Reading an interface through its mutations: a minibinder against a staphylococcal AraC effector-binding domain

The most distinctive residue of this site is a tyrosine on a target helix. It is a broad aromatic surface that still carries a polar hydroxyl, and a second tyrosine lies five positions before it on the chain. The target is the AraC effector-binding domain-containing protein from Staphylococcus, and the sequence shown may be one domain of it. The binder is a minibinder of 66 residues. All structures here are modelled, and every effect on binding comes from a prediction model, not from a laboratory test.

Target sequence: MNYRVEEKVSFIVSGYIREYASGQEAQENIYRFWLDFNEYNNGQYLMGLKNNQLDGLVGLCIPRQSGAMDYLIGVSVNKAINGCETIELPVTKYIVFDAVGKMPESIHRAMKEIHQQVLPKLDITLKNAPFFELYHSGDTEDDNYVTELWFPIE
Starting binder sequence: MKPVKDFTPEEKRIYKEVSKIRAILLKLIDIYAQRHGLTDEEADELKDFAVEITEELLEYLLEQNQ

This is the structural model for those sequences.
């Protein structure tokens, strides 16, 4: 699996948020959120407002101290979009993985490989902080489609 | 305004229509900005206005249905 390390300045993401009682509940139900998001044409609206900090739609996983997980579908912006929720992400380094293949199986496969094979070989500590998927424009049904998975690191 | 997941079917219909309108308006602003050579700042001001007025429209229409 290909990966890189990037240092990123502070930036903000605006979009629509859903709250889940746990990471497992989030994993089981985020697909419904994406279905609704697409049905309401939210992607075309948000893409019209995004800046160039991240090139695409962002699926932002926000772990909470309670064990809850919030998920925000949004875009990077210069300022908060009125009517949206906004999360500020601090200056940090990220390890960025390429999940190659047809969605959503490519992400599930990548997450398993990252946890079981890649991270154990690296001297890297993930932060317990928001992490995200980056969806570039293109055909998510394509076997060559690349989803980026961004994890903040110490 | 309450979360969209809690909208009634009629409120969801209104939300979908307003979402289409504001996506189109942002595209029109991009076309206008390119044709008239607007700076990024000028285009952003138009988009800020578009976001503001379409949020007000959404709130108004949702209130009229209660």
């Amino acid at each position: 699996m290909n990966y890189r390390v990037e240092e990123k300045v502070s930036f903000i993401v605006s979009g629509y948020i859903r709250e889940y009682a746990s990471g497992q509940e989030a994993q089981e139900n985020i697909y419904r959120f994406w279905l609704d998001f697409n049905e309401y044409n939210n992607g075309q609206y948000l893409m019209g407002l995004k800046n160039n900090q991240l090139d695409g739609l962002v699926g932002l996983c926000i772990p909470r101290q309670s064990g809850a997980m919030d998920y925000l579908i949004g875009v990077s912006v210069n300022k908060a979009i009125n009517g949206c929720e906004t999360i500020e992400l601090p200056v940090t380094k990220y390890i960025v993985f390429d999940a190659v293949g047809k969605m959503p199986e490519s992400i599930h496969r990548a997450m398993k490989e990252i946890h079981q094979q890649v991270l154990p070989k690296l001297d890297i500590t993930l932060k317990n902080a928001p992490f995200f998927e980056l969806y570039h424009s293109g055909d998510t049904e394509d076997d060559n489609y690349v989803t980026e998975l961004w994890f903040p690191i110490e | 305004m309450k979360p969209v997941k809690d909208f009634t079917p009629e409120e969801k219909r209104i939300y979908k229509e307003v979402s289409k309108i504001r996506a189109i308006l942002l595209k029109l602003i991009d076309i206008y900005a390119q044709r008239h050579g607007l700076t990024d700042e000028e285009a952003d001001e138009l988009k800020d206005f578009a976001v503001e007025i379409t949020e007000e429209l959404l709130e108004y229409l949702l209130e009229q249905n209660q």

The distinctive residue is the target's Tyr45, and its neighbor is the target's Tyr40. In the starting model, binder helix 1 lies along both tyrosines. Binder helix 2 reaches the target's Leu49, Lys79, Asn82 and Gly83. Each round mutates the binder only and is compared with the incumbent, the best design so far. The first incumbent is the starting design.

Round 1. What happens when the incumbent takes Arg22 to Met, Ala23 to Pro, Val51 to Leu and Glu55 to Lys together?
Prediction: the effect is strongly negative, the design ranks far worse, and the incumbent stays. On helix 1, Arg22 hydrogen-bonds to the target's Tyr16 and lies against Tyr45, while Ala23 touches the target's Gln44 and Tyr45. On helix 2, Val51 meets the target's Tyr45, Leu49 and Asn82, and Glu55 meets Asn82 and Gly83. The model finds no reliable placement for the variant, so none of the new contacts can be read. A likely contributor is Pro23, since proline fits poorly inside a helix, but the four mutations are not separated.

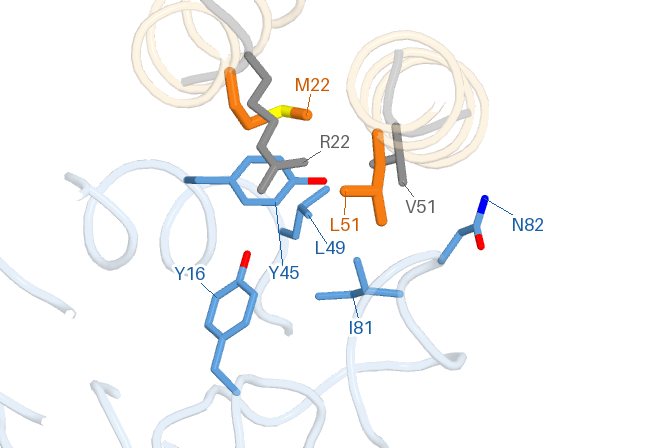
Close-up of Val51 to Leu and Arg22 to Met, the variant laid onto the earlier design's pose, with old side chains gray, new ones orange and the target's Tyr16, Tyr45, Leu49, Ile81 and Asn82 blue. The close-ups each come from a single predicted structure, whose polar contacts are dashed; the text goes by what most predictions agree on, which may be fewer bonds.

Round 2. What if Lys12, Lys16 and Lys47 all become Arg, and Glu55 becomes Ala?
Prediction: this ranks far worse than the incumbent, which is kept. Lys12 and Lys16, on helix 1, both touch the target's Tyr40, and Lys16 also forms a salt bridge with the target's Glu39. On helix 2, Lys47 hydrogen-bonds to the backbone of the target's Gly48 and rests on Leu49, while Glu55 touches Asn82 and Gly83. The new complex cannot be placed with confidence. Arg keeps the positive charge of Lys, so charge at those three positions does not account for the drop. Which mutation matters most stays open.

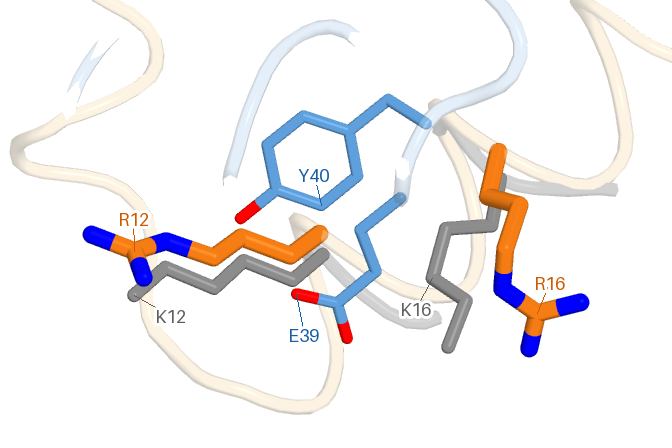
Close-up of Lys16 to Arg and Lys12 to Arg, the variant laid onto the earlier design's pose, with the target's Glu39 and Tyr40.

Round 3. How does the incumbent respond to Asp44 to His with Glu55 to Ile?
Prediction: a large negative effect, so the incumbent does not change. Both positions are on helix 2. Asp44 makes only marginal contact with the target's Asn78, whereas Glu55 lies against Asn82 and Gly83. Again the model offers no dependable pose. Ile55 swaps a charged side chain for a greasy one beside the polar Asn82, which may be unhelpful, but His44 changes at the same time and the two cannot be told apart.

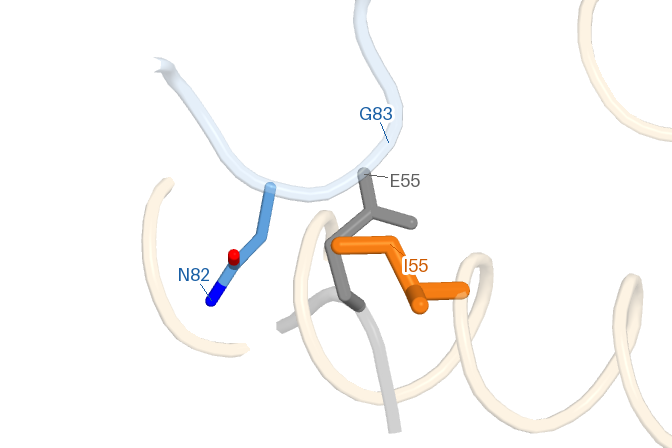
Close-up of Glu55 to Ile with the target's Asn82 and Gly83.

Round 4. Can aromatic side chains serve in two places, with Arg22 to Trp and Glu55 to Tyr?
Prediction: the pair ranks far worse, and the incumbent remains. This time the contacts are readable. Trp22 still covers the target's Tyr45 but no longer has the hydrogen bond that Arg22 made to Tyr16. Tyr55 keeps contact with Asn82 and hydrogen-bonds to its backbone. Elsewhere, the binder's Val4 and Tyr15 leave the target's Tyr40, and Tyr15 loses its hydrogen bond to Asn42. Val4 gains contacts with Gly83 instead, including one between backbones. The loss of polar partners on helix 1 probably outweighs the new aromatic surface.

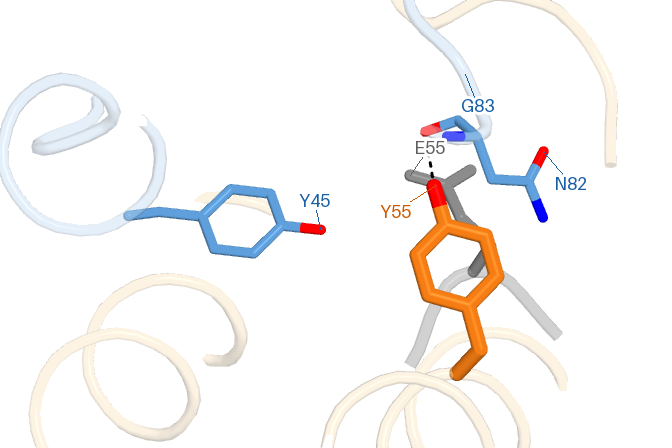
Close-up of Glu55 to Tyr with the target's Tyr45, Asn82 and Gly83.

Round 5. What does Asp44 to Lys do on its own?
Prediction: strongly negative; the variant ranks far worse and is not carried forward. Asp44, on helix 2, hardly meets the target's Asn78, and Lys44 has no lasting contact at all. Yet the whole pose shifts. The binder's Val4, Lys12 and Tyr15 come off the target's Tyr40, while Met1 reaches Asn82, Val4 pairs backbone to backbone with Gly83, and Lys5 touches the target's Glu85. The charge reversal may favor this other placement, though local contacts at position 44 do not explain so large a drop.

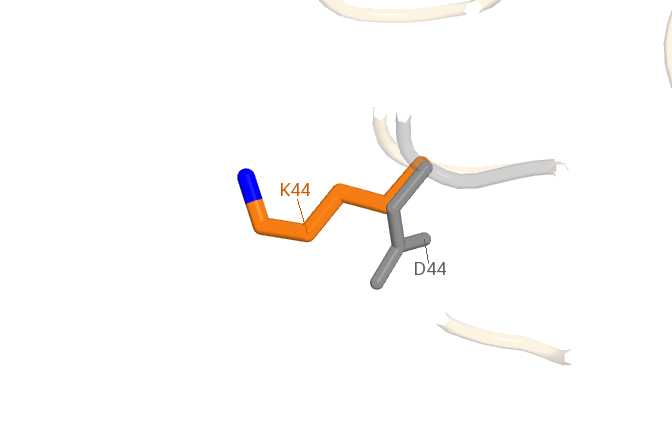
Close-up of Asp44 to Lys, the old binder laid onto the new pose, with no target residue close enough to be drawn.

Round 6. What follows from Leu26 to Pro plus Lys47 to Tyr?
Prediction: far worse in rank, with the incumbent retained. Leu26, on helix 1, sits against the target's Tyr45, Gly48 and Leu49. Lys47, on helix 2, hydrogen-bonds to the backbone of Gly48 and touches Leu49. Neither new residue has a trustworthy pose. Proline inside helix 1 is a plausible cause, but Tyr47 also removes a positive charge, and no variant isolates either change.

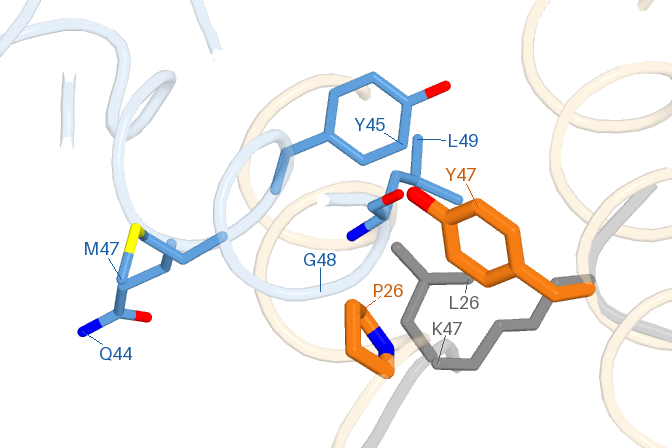
Close-up of Lys47 to Tyr and Leu26 to Pro, the variant laid onto the earlier design's pose, with the target's Gln44, Tyr45, Met47, Gly48 and Leu49.

Round 7. What if Val51 to Leu is made alone?
Prediction: the effect is positive. The design ranks better and becomes the new incumbent. On helix 2, Leu51 keeps the contacts Val51 had with the target's Tyr45 and Leu49 but gives up Asn82. The pose shifts much as it does with Lys44: Val4, Lys12 and Tyr15 leave the target's Tyr40, Met1 takes up Asn82, and Val4 moves to Gly83. So that shift alone cannot be what sinks a design. The larger nonpolar side chain suits nonpolar Leu49, which may be why it helps.

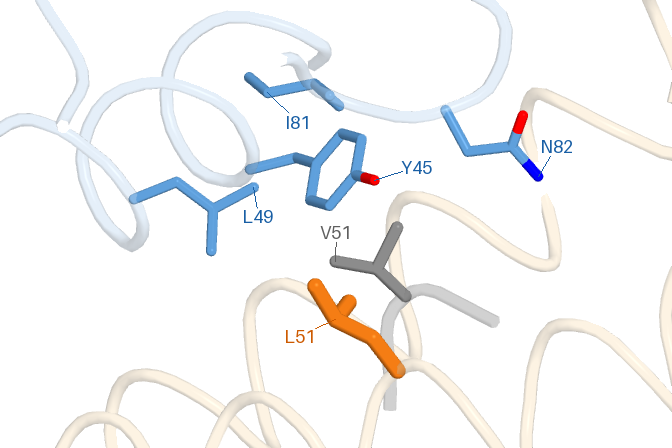
Close-up of Val51 to Leu with the target's Tyr45, Leu49, Ile81 and Asn82.

Round 8. Starting from the Leu51 design, what do Lys5 to Glu, Ser19 to Val, Lys27 to Glu and Phe49 to Gln do together?
Prediction: they rank far worse, and the Leu51 design stands. In this pose the loop residue Lys5 forms a salt bridge with the target's Glu19 and touches Ile17 and Glu85. Ser19, on helix 1, rests on Tyr45. Lys27 and Phe49 have no steady contact with the target. The variant's placement is unreliable. Glu5 would put a negative charge where Lys5 meets two acidic residues, a probable handicap, though three other mutations share the blame.

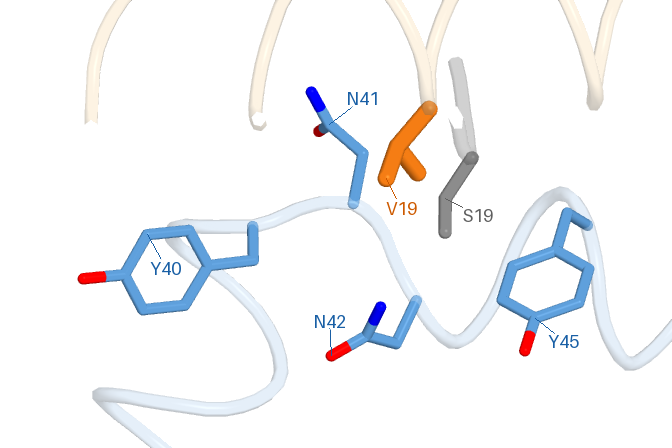
Close-up of Ser19 to Val with the target's Tyr40, Asn41, Asn42 and Tyr45.

Round 9. Is Ser19 to Asn tolerated as a single mutation?
Prediction: no; its effect is strongly negative, and the incumbent holds. Asn19 still lies against the target's Tyr45, as Ser19 does. Lys12 regains Tyr40, but Met1 leaves Asn82, and Lys5 loses both its salt bridge with the target's Glu19 and its contact with Glu85. That lost charge pairing may contribute. The contacts at position 19 itself do not explain the result.

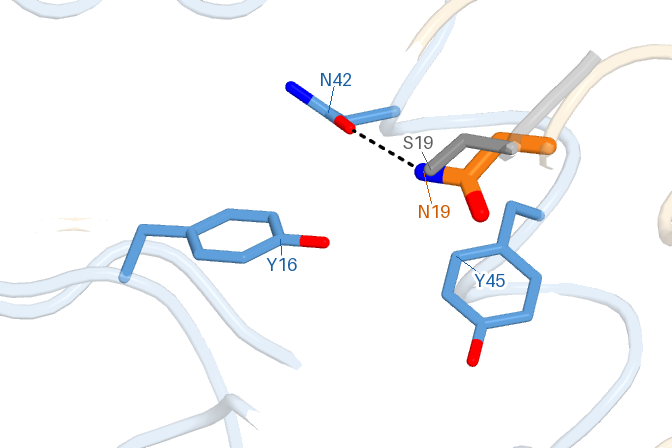
Close-up of Ser19 to Asn with the target's Tyr16, Asn42 and Tyr45.

Round 10. What happens with Lys5 to Glu and Leu26 to Val?
Prediction: the pair ranks far worse, leaving the incumbent in place. Lys5 is the loop residue paired with the target's Glu19, and Leu26 is the helix 1 residue against Tyr45, Gly48 and Leu49. The model reaches no firm pose. The reversed charge at position 5 is again the likelier problem, because Val26 remains nonpolar and is only slightly smaller, but this round does not prove it.

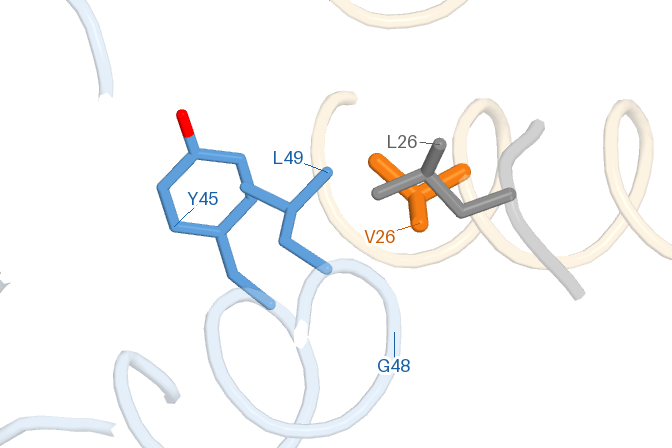
Close-up of Leu26 to Val with the target's Tyr45, Gly48 and Leu49.

Round 11. And Lys5 to Glu combined with Ser19 to Asn?
Prediction: negative by a wide margin, so the Leu51 design continues. Here the pose moves back toward the target's Tyr40, which Lys12 and Tyr15 now touch. Asn19 hydrogen-bonds to the backbone of Tyr40 and to Asn42, and it also lies against Asn41. Lys16 adds a hydrogen bond from its own backbone to Asn41. Glu5, however, finds no steady partner, and Met1 and Val4 lose Asn82 and Gly83. Helix 1 looks well supplied with contacts, so they do not account for the poor rank.

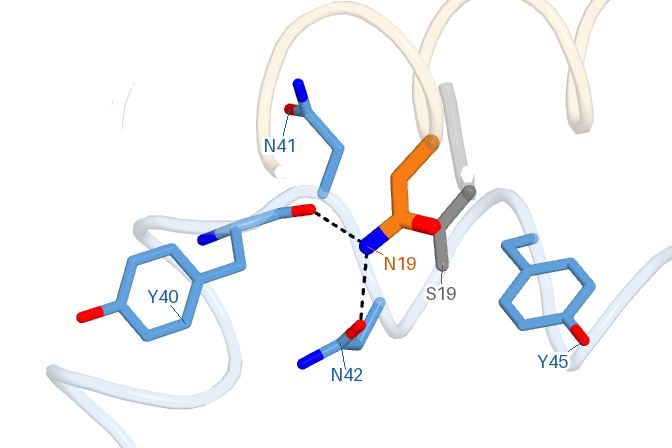
Close-up of Ser19 to Asn with the target's Tyr40, Asn41, Asn42 and Tyr45.

Round 12. What do Lys12 to Leu, Ser19 to Asn, Leu26 to Val and Leu51 to Val do as a set?
Prediction: this ranks better and becomes the new incumbent. The pose shifts onto the target's Tyr40, now touched by Leu12, Val4 and Tyr15, and Tyr15 hydrogen-bonds to Asn42. Asn19 hydrogen-bonds to the backbone of Tyr40 and touches Asn41. Val26 keeps all three of Leu26's contacts. Val51 touches Tyr45 and Leu49 and adds Ile81 and Asn82. Nonpolar Leu12 on an aromatic ring is a sensible match, but the gain belongs to the set.

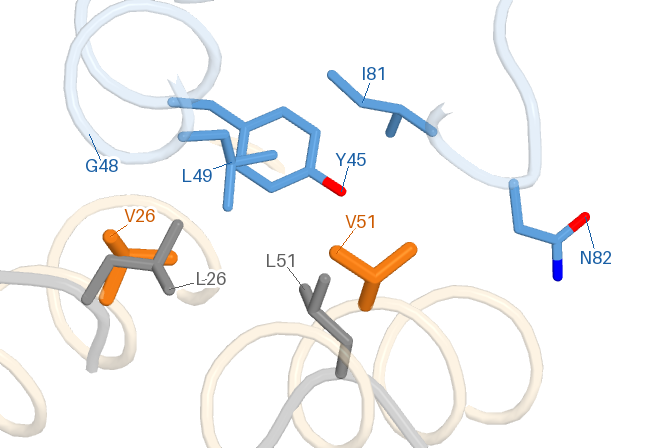
Close-up of Leu26 to Val and Leu51 to Val with the target's Tyr45, Gly48, Leu49, Ile81 and Asn82.

Round 13. How does this incumbent take Lys20 to Glu and Arg22 to Met?
Prediction: badly; it ranks far worse and is dropped. On helix 1, Lys20 lies on the target's Asn41, while Glu20 only grazes Asn42. Met22 still covers Tyr45, as Arg22 does. Around them, Val4 leaves Tyr40, Tyr15 trades its hydrogen bond to Asn42 for one to Asn41, and Lys16 loses its salt bridge with the target's Glu39. Losing that charge pair is a reasonable partial explanation.

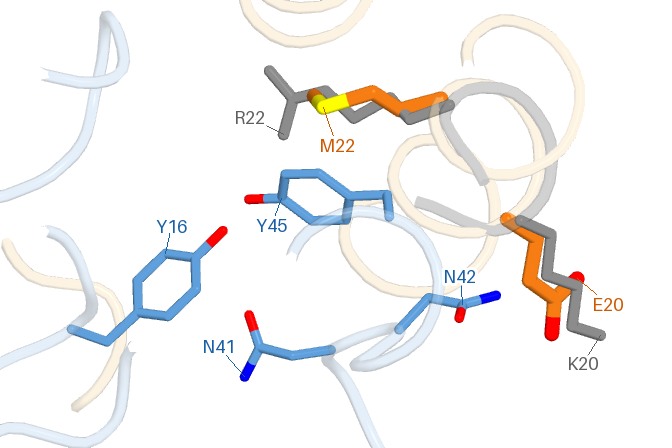
Close-up of Arg22 to Met and Lys20 to Glu with the target's Tyr16, Asn41, Asn42 and Tyr45.

Round 14. Does more bulk help, with Lys16, Asp48 and Val51 all to Trp and Arg22 to Ile?
Prediction: the effect is strongly negative, and the incumbent survives. Trp16 touches the target's Tyr40 but cannot keep the salt bridge Lys16 makes with Glu39. Trp48, on helix 2, touches Leu49 and Lys79 but ends the salt bridge between Asp48 and Lys79. Trp51 keeps every contact of Val51 and adds a hydrogen bond to Tyr45, and Ile22 stays on Tyr45. The pose shifts, and Val4, Leu12 and Tyr15 leave Tyr40. Two lost charge pairs probably cost more than the added surface returns.

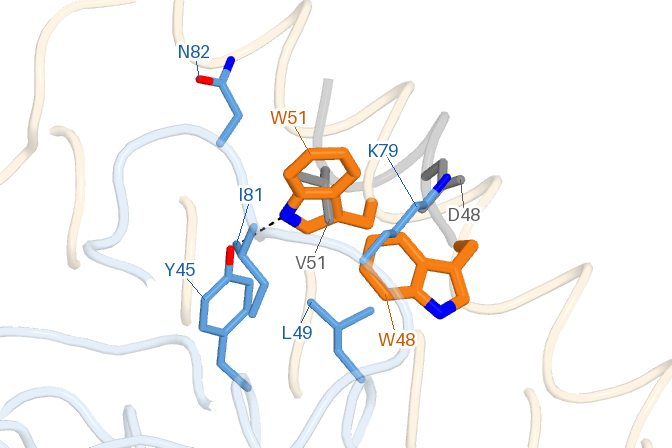
Close-up of Val51 to Trp and Asp48 to Trp with the target's Tyr45, Leu49, Lys79, Ile81 and Asn82.

Round 15. What if only Val51 changes, to Ser?
Prediction: it ranks worse, a plain loss but not a large one, and Val51 is kept. Ser51 hydrogen-bonds to the target's Tyr45 but gives up the contacts with Leu49, Ile81 and Asn82. A small polar side chain offers little to nonpolar Leu49 and Ile81, and this single mutation points to that as the likely reason.

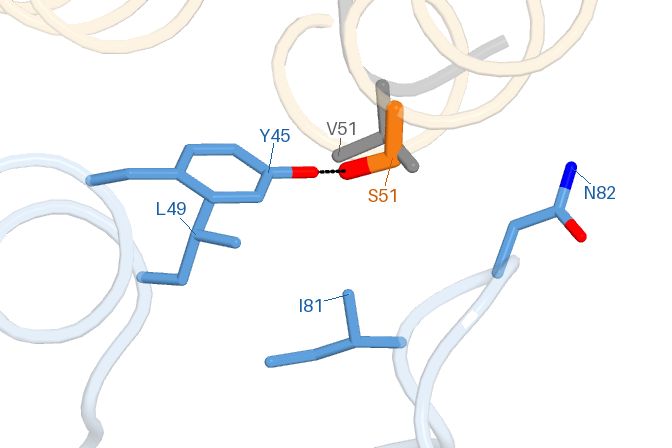
Close-up of Val51 to Ser with the target's Tyr45, Leu49, Ile81 and Asn82.

Round 16. What becomes of the incumbent with Ile14 to Leu, Tyr15 to Phe, Lys20 to Ile and Arg22 to Phe?
Prediction: a far worse rank, and no change of incumbent. All four lie on helix 1. Ile14 has no steady target contact, Tyr15 touches Tyr40 and hydrogen-bonds to Asn42, Lys20 meets Asn41, and Arg22 meets Tyr45. The variant has no pose worth reading. Phe15 lacks the hydroxyl of Tyr, and the set as a whole strips polarity from a helix facing several polar residues, which may be the trouble.

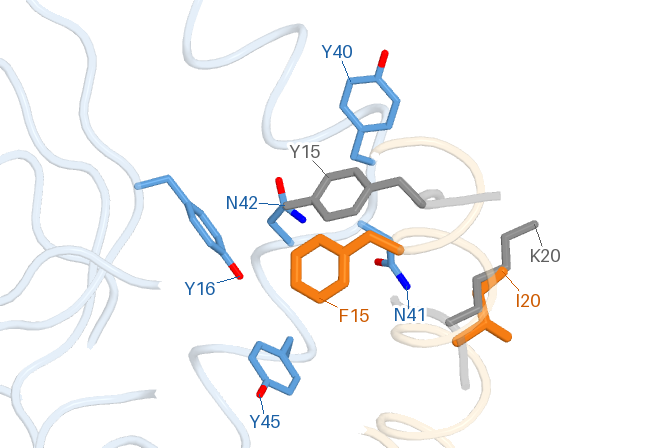
Close-up of Tyr15 to Phe and Lys20 to Ile with the target's Tyr16, Tyr40, Asn41, Asn42 and Tyr45.

Round 17. And with Lys16 and Lys20 to Leu, Arg22 to Trp and Asp48 to Lys?
Prediction: again far worse, and the incumbent is unchanged. Lys16 pairs with the target's Glu39, and Asp48 pairs with Lys79. Leu16 cannot form a salt bridge, and Lys48 would set like charge against like. Those are probable costs, but the model gives no confident placement, and the shares of Leu20 and Trp22 are unknown.

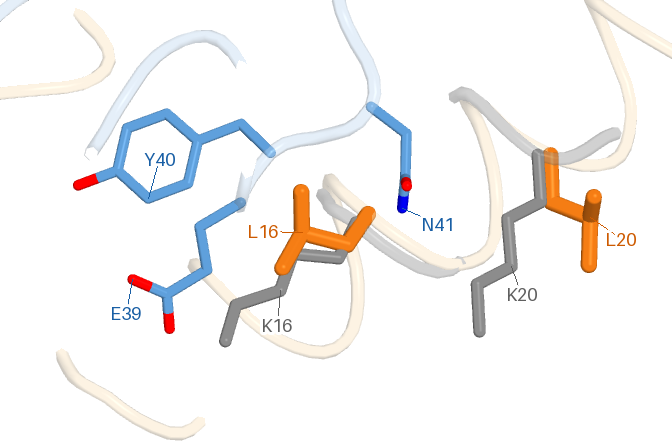
Close-up of Lys16 to Leu and Lys20 to Leu, the variant laid onto the earlier design's pose, with the target's Glu39, Tyr40 and Asn41.

Round 18. What do Lys5 to Glu and Ala43 to Val do in this incumbent?
Prediction: positive; the design ranks better and takes over as incumbent. In this pose Lys5 has no steady partner, whereas Glu5 forms a salt bridge with the target's Arg18. Val43, on helix 2, touches nothing on the target, just as Ala43 did, and nearby Asp44 loses a hydrogen bond to Asn78. The new pairing of opposite charges is the likely source of the gain, although Val43 is not tested apart from it.

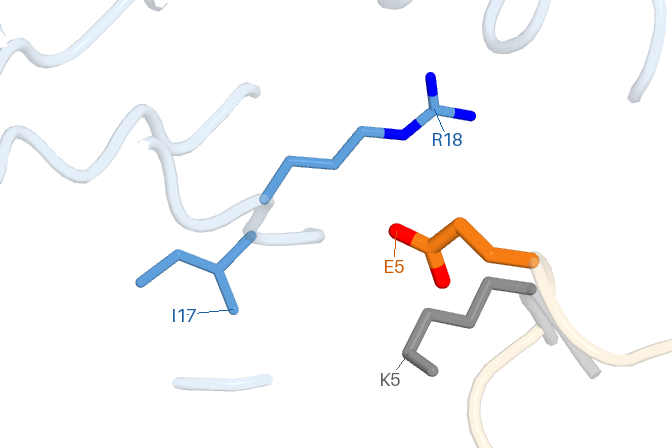
Close-up of Lys5 to Glu with the target's Ile17 and Arg18.

The last incumbent is the best design overall, and it ranks far better than the start. It differs from the start by Lys5 to Glu, Lys12 to Leu, Ser19 to Asn, Leu26 to Val and Ala43 to Val; position 51 is Val again.

Final binder sequence: MKPVEDFTPEELRIYKEVNKIRAILVKLIDIYAQRHGLTDEEVDELKDFAVEITEELLEYLLEQNQ

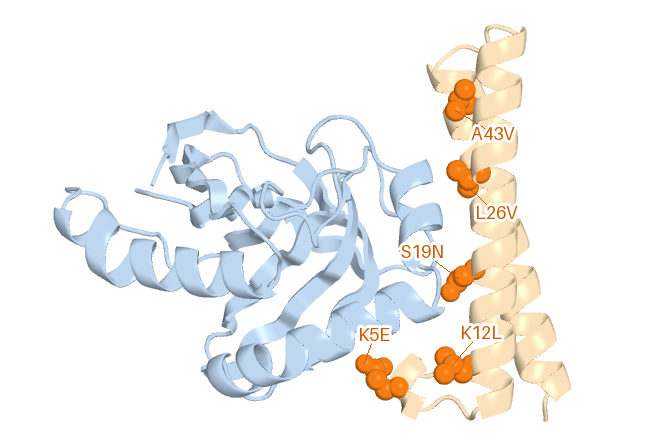
The whole final complex, target pale blue and binder pale orange, with the side chains that differ from the start as orange spheres.

What does this target want from a binder? The predictions favor nonpolar side chains against the target's Tyr40, Tyr45 and Leu49: Leu12, Val26, and Val or Leu at 51, where Ser ranks worse. They favor charges matched to their partners: Lys16 with Glu39, Asp48 with Lys79, and Glu5 with Arg18. Position 5 depends on the pose, since Lys suits the placement near Glu19 and Glu the one near Arg18. Asn19 also depends on its setting: it fails alone but belongs to a successful set, where it reaches the backbone of Tyr40.

Tyr15, Lys20, Arg22, Lys47 and Glu55 are best kept, with some doubt, because every replacement tried there ranks far worse but always in company. The predictions also speak against Lys at 44, and they give no support to proline at 23 or 26 or to trading the charged residues at 16 and 48 for bulk. Above all, one more contact is not automatically a gain: the favored design combines nonpolar cover on the tyrosines with charge pairs around them.